# Study Guide: Antibody Replacements Against an EFTu-like Domain

The target is a translation elongation factor EFTu-like domain-containing protein from Candidatus Curtissbacteria, possibly shown as one domain only.

Target sequence: MITNQKVGTVTHYYDKIQVAVVKLTKGDLKIGDKVEFLDKSGSPFTQTVSSMQIEHANIDIAKSGDEFGLKTEKPVKTNSPITKVA

Starting binder, an antibody Fv with heavy (H:) and light (L:) chains, each numbered sequentially: VH: QVQLVQSGAEVKKPGSSVKVSCKASGGTFNKYAISWVRQAPGQGLEWMGGIIPKYGTTNYAQKFQGRVTITADESTSTAYMELSSLRSEDTAVYYCARDDYFDDPFFLIFSAEMDIWGQGTTVTVSS VL: QSALTQPASVSASPGQSITISCTGTSSKDGVSNGVSWYQQHPGKAPKLLIFDVNERPSGVSHRFSGSKSGNTASLTISGLQAEDEADYYCSSPTFDDGIVFGTGTKVTVL

Structure prediction before any mutation:
């Protein structure tokens, strides 16, 4: 049985460059993982994690407790969950 | 007024390196990024890389990774671009340009808002 | 590596309007809301015409306007004049690959 797991929250969104600031609260997130966001209207969409940055540097893995930038494919609702898709 | 003045034209042999300078005057060098853009004869604009002097942060286009080095000297308000292992395909006009950048606590983004350009430096690579 | 796609050329008569498109390769590699447009006359450095989709720097004619819909940005030149004959490039910031330029469009005034 495969289950989706909320791993954090989108704390801020930069529309100009399509980047979500994510606070991870559970587990980890790696380049290549699939995640679900809510768009501005509250509708879900899935994307692959393609790029993350923390402290002005690219990272391959985000860990619980990290706050980082994550490239999104479309605008994301602020204060919404990010869910890891199995 | 703000100006970017580049070093003069260069003729180089294949396999050598070239270093182009870009001196800023009339402005605050450390408030902006410097991007390097080249244009081969009859071709379009191609971003090579850039530097944010305030942080020393560089980013290079993947095509040039390993051959290009971009540096800055804040004391002289001068940026440098060095391209190594030159080939005939590197014959082009090389521009520096002042660029804005997006400064977030977690990431830096070159804005592609290049409002001041150097005059260009012609580099010819021939045997 | 993925240049933004522009038409190779566009032509029109003086006084007409033209629109130049700039399209990313996919929805995830699309044109951002930081898209800029540059004008380049032969032998000259590029000049910034538009930034942030539709903002004009001081001194740029109101005949130049920008827009964006989804993955496509557009530059419109209204009231075409002989001096508008030049090459035009779009450019967009990226999160981790620096800056990408469009393939360029030659505008000819007939």
């Amino acid at each position: 049985m495969i289950t989706n797991q909320k791993v954090g929250t989108v704390t801020h969104y930069y529309d100009k460059i399509q980047v979500a600031v994510v606070k991870l609260t559970k587990g980890d997130l790696k380049i290549g993982d699939k995640v679900e966001f809510l768009d501005k209207s509250g509708s879900p969409f899935t994307q692959t994690v393609s790029s993350m940055q923390i402290e002005h540097a690219n990272i391959d893995i985000a860990k619980s407790g990290d706050e980082f930038g994550l490239k999104t494919e479309k605008p994301v609702k602020t204060n919404s969950p990010i869910t890891k898709v199995a | 007024q703000v100006q970017l003045v580049q070093s003069g034209a260069e003729v180089k042999k294949p396999g050598s390196s070239v270093k182009v300078s870009c001196k800023a005057s009339g402005g605050t060098f450390n408030k902006y990024a410097i991007s390097w853009v080249r244009q081969a004869p009859g071709q379009g604009l191609e971003w090579m890389g850039g530097i944010i002097p305030k942080y020393g942060t560089t980013n290079y286009a993947q095509k040039f990774q390993g051959r290009v080095t971009i540096t800055a000297d804040e004391s002289t308000s001068t940026a440098y671009m060095e391209l190594s292992s030159l080939r005939s395909e590197d014959t082009a006009v090389y521009y520096c340009a002042r660029d804005d950048y997006f400064d977030d606590p977690f990431f830096l983004i070159f804005s592609a808002e290049m409002d001041i350009w150097g005059q260009g430096t012609t580099v010819t690579v021939s045997s | 590596q993925s240049a933004l796609t522009q038409p190779a050329s566009v032509s029109a008569s003086p006084g007409q309007s033209i629109t130049i498109s700039c399209t990313g390769t996919s929805s995830k590699d699309g044109v951002s809301n930081g898209v800029s447009w540059y004008q380049q006359h032969p032998g000259k450095a590029p000049k910034l015409l538009i930034f942030d989709v539709n903002e004009r720097p001081s001194g740029v004619s109101h005949r130049f306007s920008g827009s964006k819909s989804g993955n496509t940005a557009s530059l419109t030149i209204s009231g075409l004049q002989a001096e508008d004959e030049a090459d035009y490039y779009c450019s967009s910031p990226t999160f981790d690959d620096g800056i990408v330029f469009g393939t360029g469009t030659k505008v000819t005034v007939l």

Every structure and every effect on binding described here is computed from models; none has been tested in the laboratory.

## Step 1

Q: The parent, meaning the best design so far, is the starting binder. In CDR-H3, H:D104 hydrogen-bonds to target Y14 and, through its backbone, to target H56. In CDR-L3, L:F95 packs across target V19, S51, M52, Q53, G69 and K71. Rate H:D104->L/L:F95->S as positive, negative or null for affinity.

A: Negative, most likely, so the parent stays. The model no longer places either new side chain reliably against the target. Serine is far smaller than phenylalanine and probably cannot cover the same surface, but the two replacements come together and their effects cannot be separated.

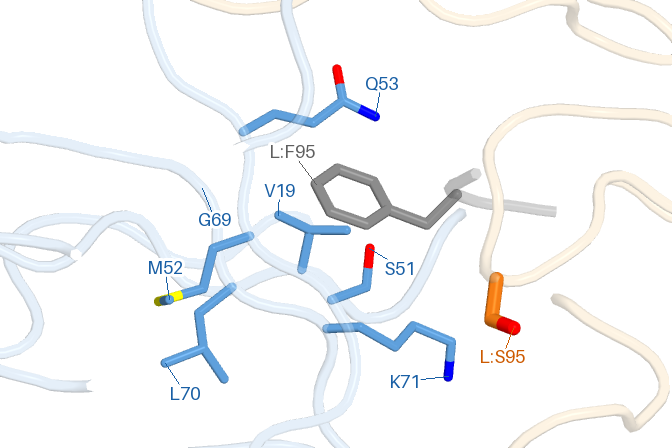
L:F95->S, laid onto the earlier design's pose, near target V19, S51, M52, Q53, G69, L70 and K71; the old side chain is gray, the new one orange and the target's residues blue. In every panel, a dashed line is a polar contact in that particular model; only those that persist from model to model count as bonds in the text.

## Step 2

Q: H:D104 again faces target Y14 and H56, while its CDR-H3 neighbor H:L108 packs on target H56. Does H:D104->A/H:L108->R impair binding of this binder to the target?

A: No; binding is predicted to be left intact, and the parent is kept. H:A104 still packs on target Y14 but loses both hydrogen bonds. H:R108 adds a hydrogen bond to target H56, while H:Y55 in CDR-H2 loses its packing there. Gains and losses may offset each other.

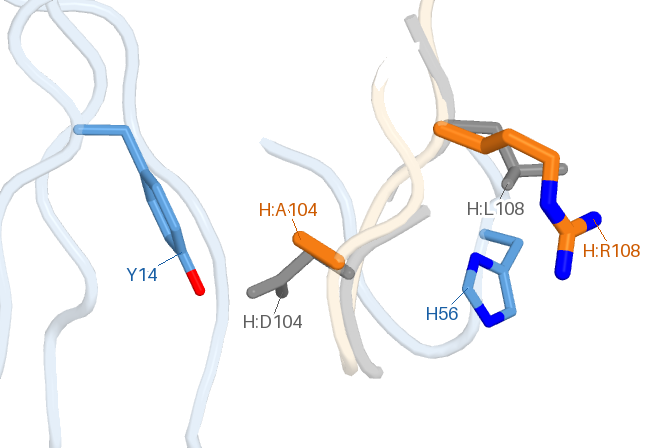
H:D104->A/H:L108->R near target Y14 and H56.

## Step 3

Q: Now H:D104 is changed alone, with the same starting contacts to target Y14 and H56. Does the H:D104->A variant enhance binding of the binder to the target?

A: No, predicted binding is unaltered, and the parent remains. H:A104 packs on target Y14 without the hydrogen bonds, and H:Y55 again lets go of target H56. The aspartate's polar contacts therefore seem to contribute little overall, perhaps because an exposed charge pays a cost in shedding water.

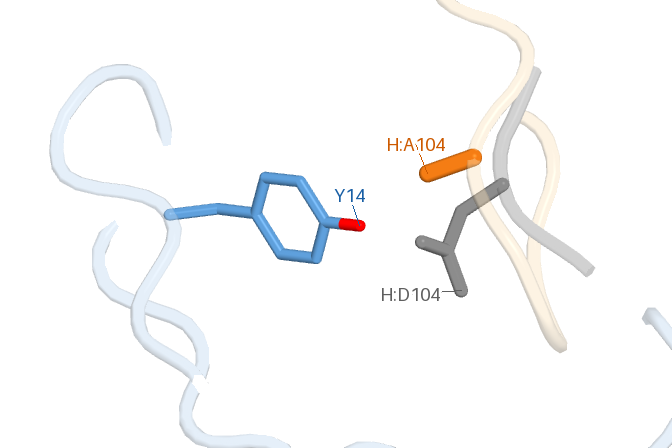
H:D104->A near target Y14.

## Step 4

Q: H:D103, also in CDR-H3, makes only slight contact with target H56. What is the net effect on binding when the parent is altered to give the H:D103->H variant?

A: No net effect is expected, and the parent is unchanged. H:H103 packs on target H56, a contact its aromatic ring can make, but H:Y55 gives up its own packing on the same residue. One contact probably substitutes for the other.

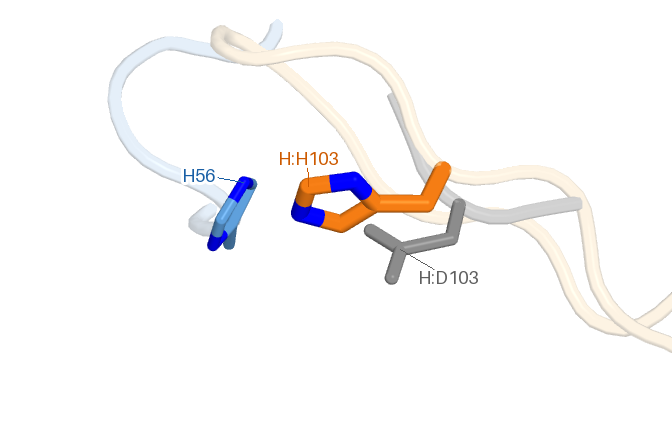
H:D103->H near target H56.

## Step 5

Q: L:G34 in CDR-L1 lies close to target K16 but hardly meets it. Rate L:G34->D as positive, negative or null for affinity.

A: Null, most likely; the parent holds. L:D34 packs on target K16, yet no salt bridge is modelled despite the opposite charges. Elsewhere, the backbones of H:L108 and L:D96 gain hydrogen bonds to target Q53 and N58, while L:D96 loses its bond to target S51 and H:Y55 its packing on H56. This mixed exchange gives no clear net advantage.

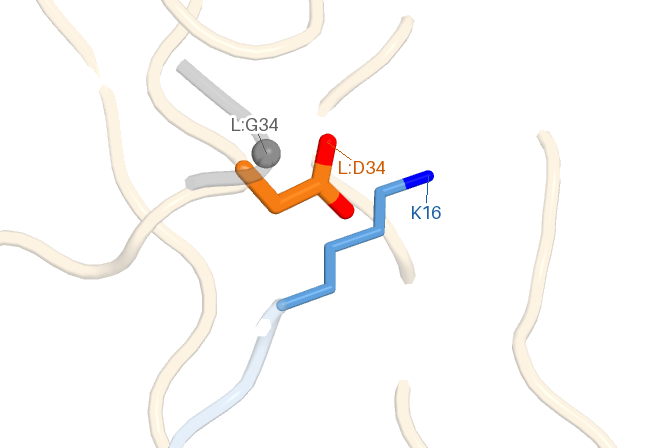
L:G34->D near target K16.

## Step 6

Q: H:F106 in CDR-H3 packs on target V21, E67 and F68, and its backbone pairs with target E55 and H56. L:D97 in CDR-L3 has no steady contact. Does H:F106->Q/L:D97->P impair binding of this binder to the target?

A: No, it is predicted to improve binding, and this variant becomes the parent. H:Q106 keeps the backbone pairing and the packing on target E67 and F68, and its side chain adds a hydrogen bond to the backbone of target E55. That polar reach may suit a strand edge better than a greasy ring. L:P97 only grazes target Q53, but its share of the gain is unknown.

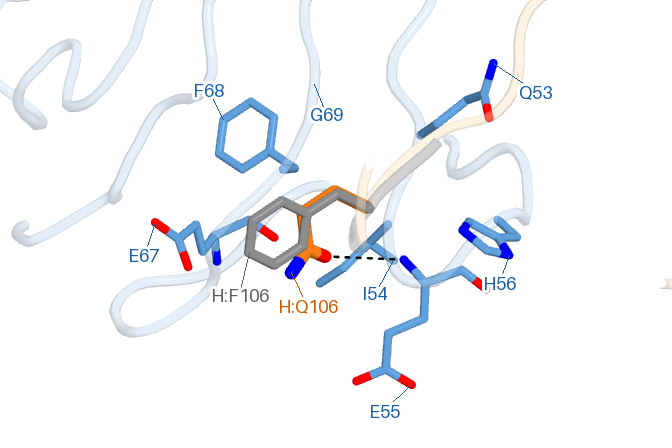
H:F106->Q near target Q53, I54, E55, H56, E67, F68 and G69.

## Step 7

Q: L:S32 in CDR-L1 lightly touches target K16 and I17. Does the L:S32->F variant enhance binding of the binder to the target?

A: Yes, it is predicted to enhance binding, and it is carried forward. Surprisingly, L:F32 itself has no steady target contact. Its neighbor L:N33 swaps a backbone pairing with target K16 for a side-chain hydrogen bond to that residue's backbone, and L:D96 bonds to target S51. The benefit may be indirect; the contacts do not settle it.

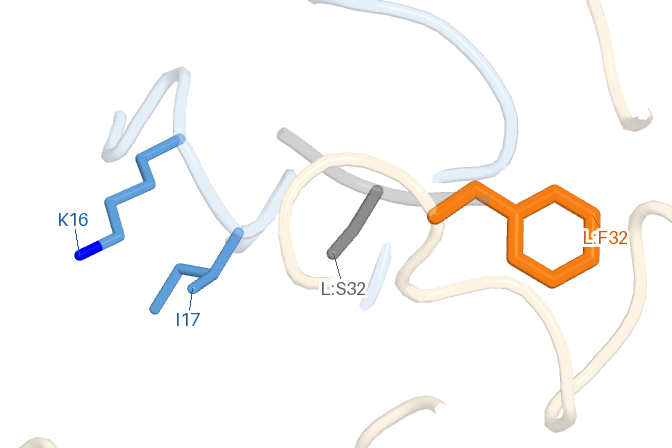
L:S32->F near target K16 and I17.

## Step 8

Q: In the new parent, L:F95 packs on target V19, S51, M52, Q53, G69, L70 and K71, and its backbone hydrogen-bonds to Q53. What is the net effect on binding when the parent is altered to give the L:F95->L variant?

A: A large net loss in predicted binding, so the parent stays. L:L95 keeps the backbone bond but packs only on target S51, L70 and K71. Leucine is greasy too, yet it is smaller and lacks the flat aromatic ring, which probably explains the reduced coverage.

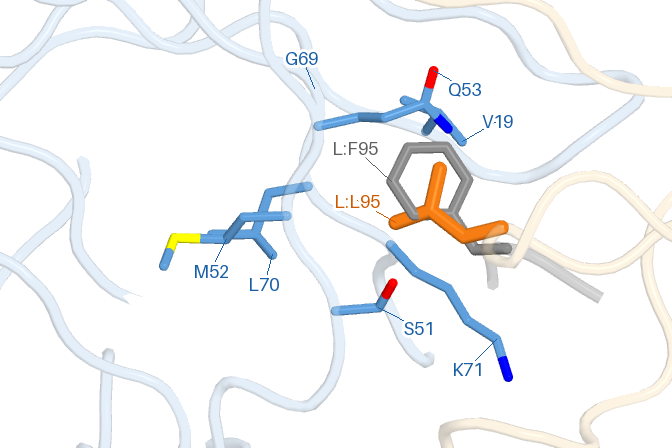
L:F95->L near target V19, S51, M52, Q53, G69, L70 and K71.

## Step 9

Q: H:P105 in CDR-H3 sits beside target E55 and H56, with only light contact. Rate H:P105->F as positive, negative or null for affinity.

A: Negative, most likely, and strongly so; the parent is retained. H:F105 touches the same two residues just as lightly. What disappears is nearby and beyond: the side-chain hydrogen bonds of H:Q106 to target E55, L:N33 to target K16 and L:D96 to target S51. The bulkier side chain may disturb the loop that presents H:Q106.

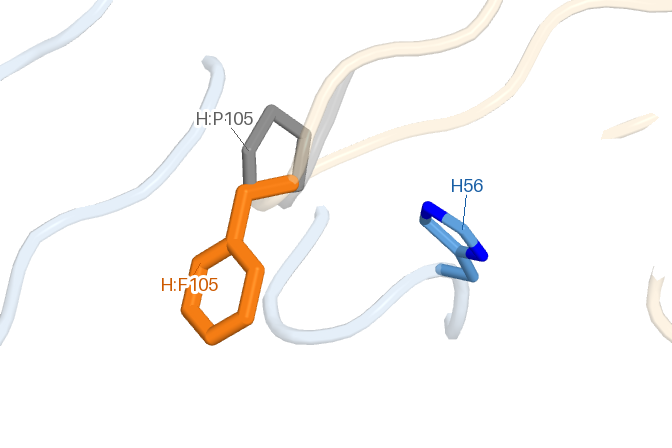
H:P105->F near target H56.

## Step 10

Q: L:F95 is still the broad aromatic contact described in step 8. Does L:F95->Y impair binding of this binder to the target?

A: Yes, binding is predicted to be impaired, and the parent is unchanged. L:Y95 gains a hydrogen bond to the backbone of target I17 but packs only on V19 and K71, and its own backbone bond moves from target Q53 to S51. The added hydroxyl is polar and probably fits poorly in a largely greasy contact.

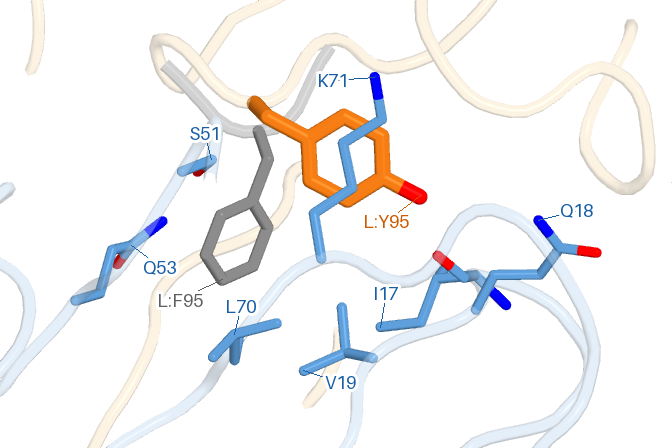
L:F95->Y near target I17, Q18, V19, S51, Q53, L70 and K71.

## Step 11

Q: L:N33 in CDR-L1 packs on target K16 and hydrogen-bonds to its backbone, while L:F95 makes its usual broad contact. Does the L:N33->D/L:F95->D variant enhance binding of the binder to the target?

A: No, it is predicted to reduce binding greatly, and the parent stays. Neither aspartate is placed reliably against the target. A small, charged side chain is a poor stand-in for phenylalanine, which is the likelier cause, though the pair does not isolate the effect of L:N33->D.

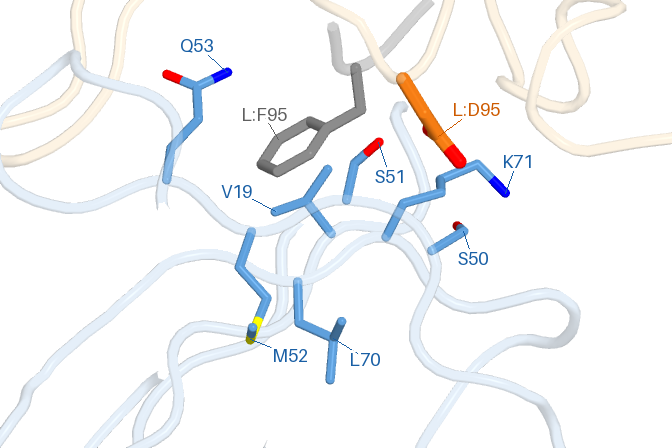
L:F95->D, laid onto the earlier design's pose, near target V19, S50, S51, M52, Q53, L70 and K71.

## Step 12

Q: L:D96 in CDR-L3 hydrogen-bonds to target S51 with its side chain and to target N58 with its backbone. What is the net effect on binding when the parent is altered to give the L:D96->T variant?

A: A net gain in binding is predicted, and L:T96 joins the parent. Oddly, the new residue makes only slight contact with target S51 and N58, so the contacts do not explain the improvement.

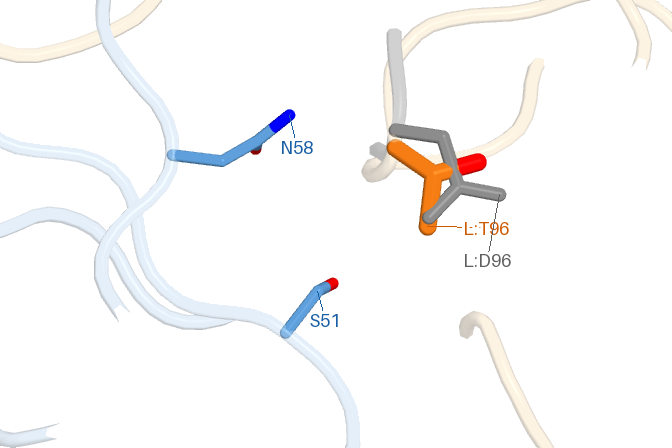
L:D96->T near target S51 and N58.

## Step 13

Q: L:D29 in CDR-L1 lies at the edge of the interface, lightly touching target S50. Rate L:D29->G as positive, negative or null for affinity.

A: Negative, most likely, leaving the parent in place. L:G29 makes an equally light contact, now with target S51. Glycine has no side chain to offer the target's serines a polar partner, which may matter, although the modelled contacts change very little.

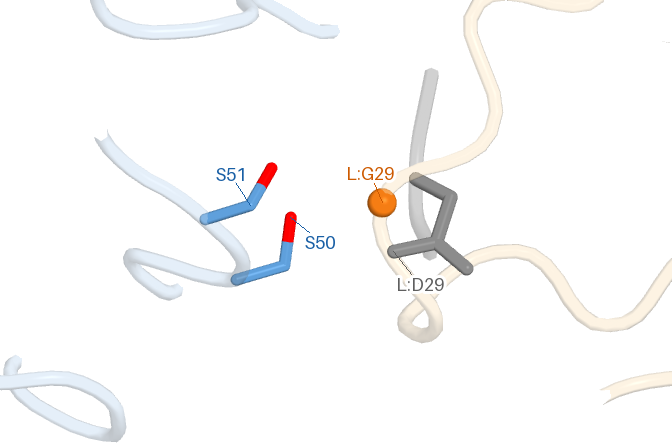
L:D29->G near target S50 and S51.

## Step 14

Q: H:D103 still only brushes target H56. Does H:D103->E impair binding of this binder to the target?

A: No; binding is predicted to be left intact, and the parent does not change. H:E103 has no steady target contact. The negative charge is preserved and little contact existed to lose, so a neutral result is plausible.

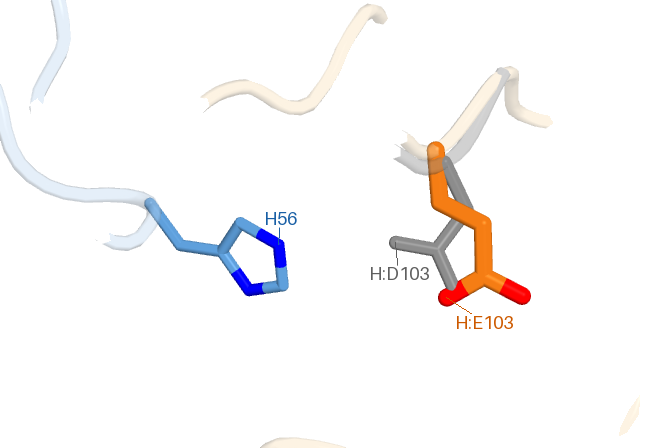
H:D103->E near target H56.

## Step 15

Q: H:D103->E returns, now joined by a replacement at L:G34, a CDR-L1 residue with no steady contact in this parent. Does the H:D103->E/L:G34->L variant enhance binding of the binder to the target?

A: Yes, it is predicted to enhance binding, and both replacements enter the parent. L:L34 packs on target K16 and I17, while H:E103 again has no steady contact. Since H:D103->E alone is neutral in this same parent, the gain most likely comes from L:G34->L, whose greasy side chain fills space that glycine leaves empty.

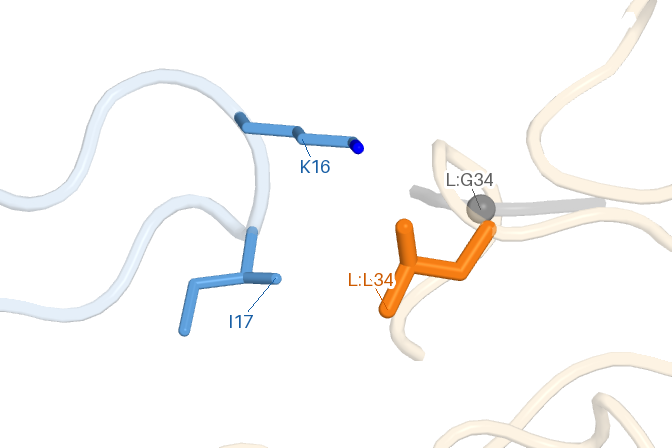
L:G34->L near target K16 and I17.

## Step 16

Q: L:K28 in CDR-L1 packs on target S50, and the backbone of L:T96 hydrogen-bonds to target N58. What is the net effect on binding when the parent is altered to give the L:K28->Y/L:T96->E variant?

A: No net effect is expected, and the parent is kept. L:Y28 loses steady contact, while L:E96 retains the backbone bond. Nearby, L:D29 forms a salt bridge with target K71, but L:V31 stops packing on that lysine. These changes may cancel out.

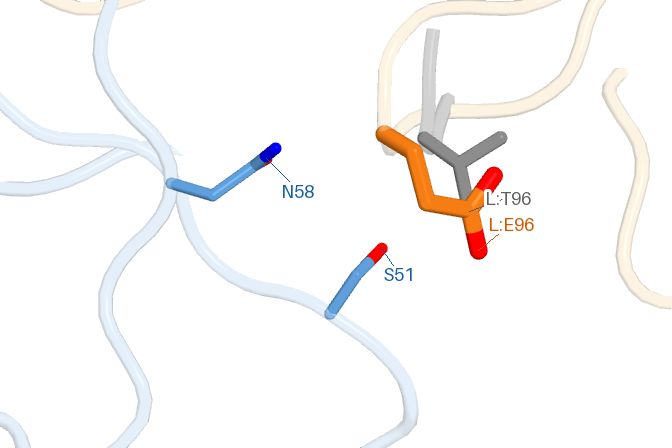
L:T96->E near target S51 and N58.

## Step 17

Q: L:T96 is now changed alone, its backbone still bonded to target N58. Rate L:T96->S as positive, negative or null for affinity.

A: Null, most likely, and the parent stands. L:S96 keeps the backbone bond to target N58. Serine and threonine are both small and carry a hydroxyl, so similar behavior is unsurprising.

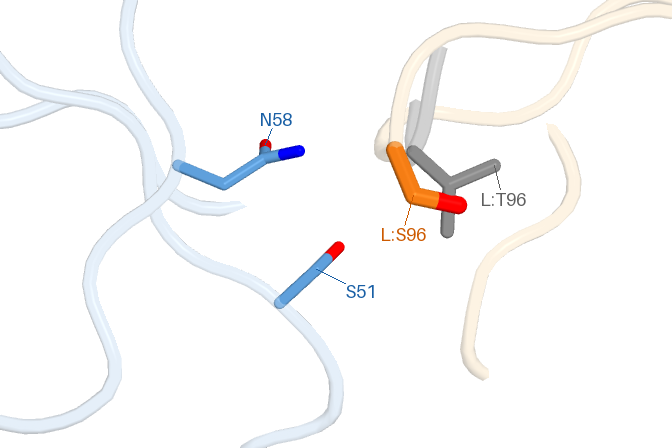
L:T96->S near target S51 and N58.

## The Best Design

The best predicted design is the variant from step 15. It carries H:D103->E, H:F106->Q, L:S32->F, L:G34->L, L:D96->T and L:D97->P, and its predicted binding is far better than the starting binder's.

Final binder sequence: VH: QVQLVQSGAEVKKPGSSVKVSCKASGGTFNKYAISWVRQAPGQGLEWMGGIIPKYGTTNYAQKFQGRVTITADESTSTAYMELSSLRSEDTAVYYCARDDYFEDPQFLIFSAEMDIWGQGTTVTVSS VL: QSALTQPASVSASPGQSITISCTGTSSKDGVFNLVSWYQQHPGKAPKLLIFDVNERPSGVSHRFSGSKSGNTASLTISGLQAEDEADYYCSSPTFTPGIVFGTGTKVTVL

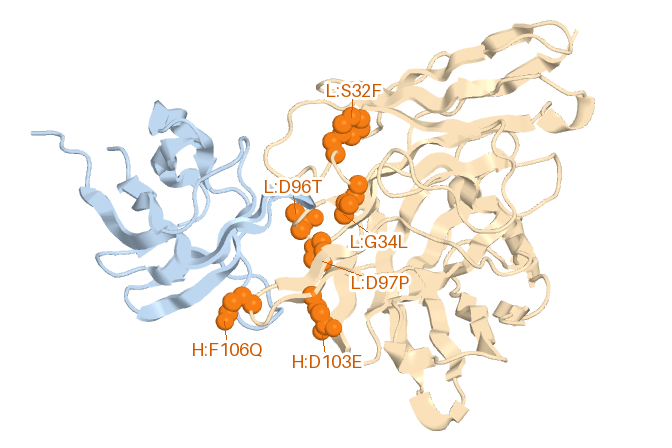
The whole final complex, with the target in pale blue, the binder in pale orange and the side chains that differ from the start as orange spheres.

## What This Target Wants from a Binder

The predictions favor a large, purely greasy aromatic at L:95, spread over target V19, S51, M52, Q53, G69, L70 and K71. Leucine and tyrosine each weaken predicted binding alone, and serine and aspartate do so in combinations.

At H:106, they favor glutamine, which can bond to the backbone of target E55 while still packing on E67 and F68, though its gain arrived together with L:D97->P. The neighboring H:P105 is best kept, since phenylalanine there is strongly unfavorable.

Near target K16 and I17, a greasy side chain at L:34 looks useful, whereas aspartate there was neutral in an earlier parent. Phenylalanine at L:32 also helps, for reasons the contacts leave open. L:D29 is worth keeping over glycine. At L:96, threonine improves on aspartate and serine matches it; glutamate is also neutral, but only alongside L:K28->Y.

Some positions are forgiving: H:D103 accepts histidine or glutamate, and H:D104 accepts alanine despite losing its hydrogen bonds. Other modelled contacts, such as H:F102 and H:F107 packing on target Y14 and I17, or the salt bridge from L:D52 to target K16, were never varied, so their importance is unproven. Above all, the predictions advise against shrinking the aromatic at L:95 or adding polarity to it.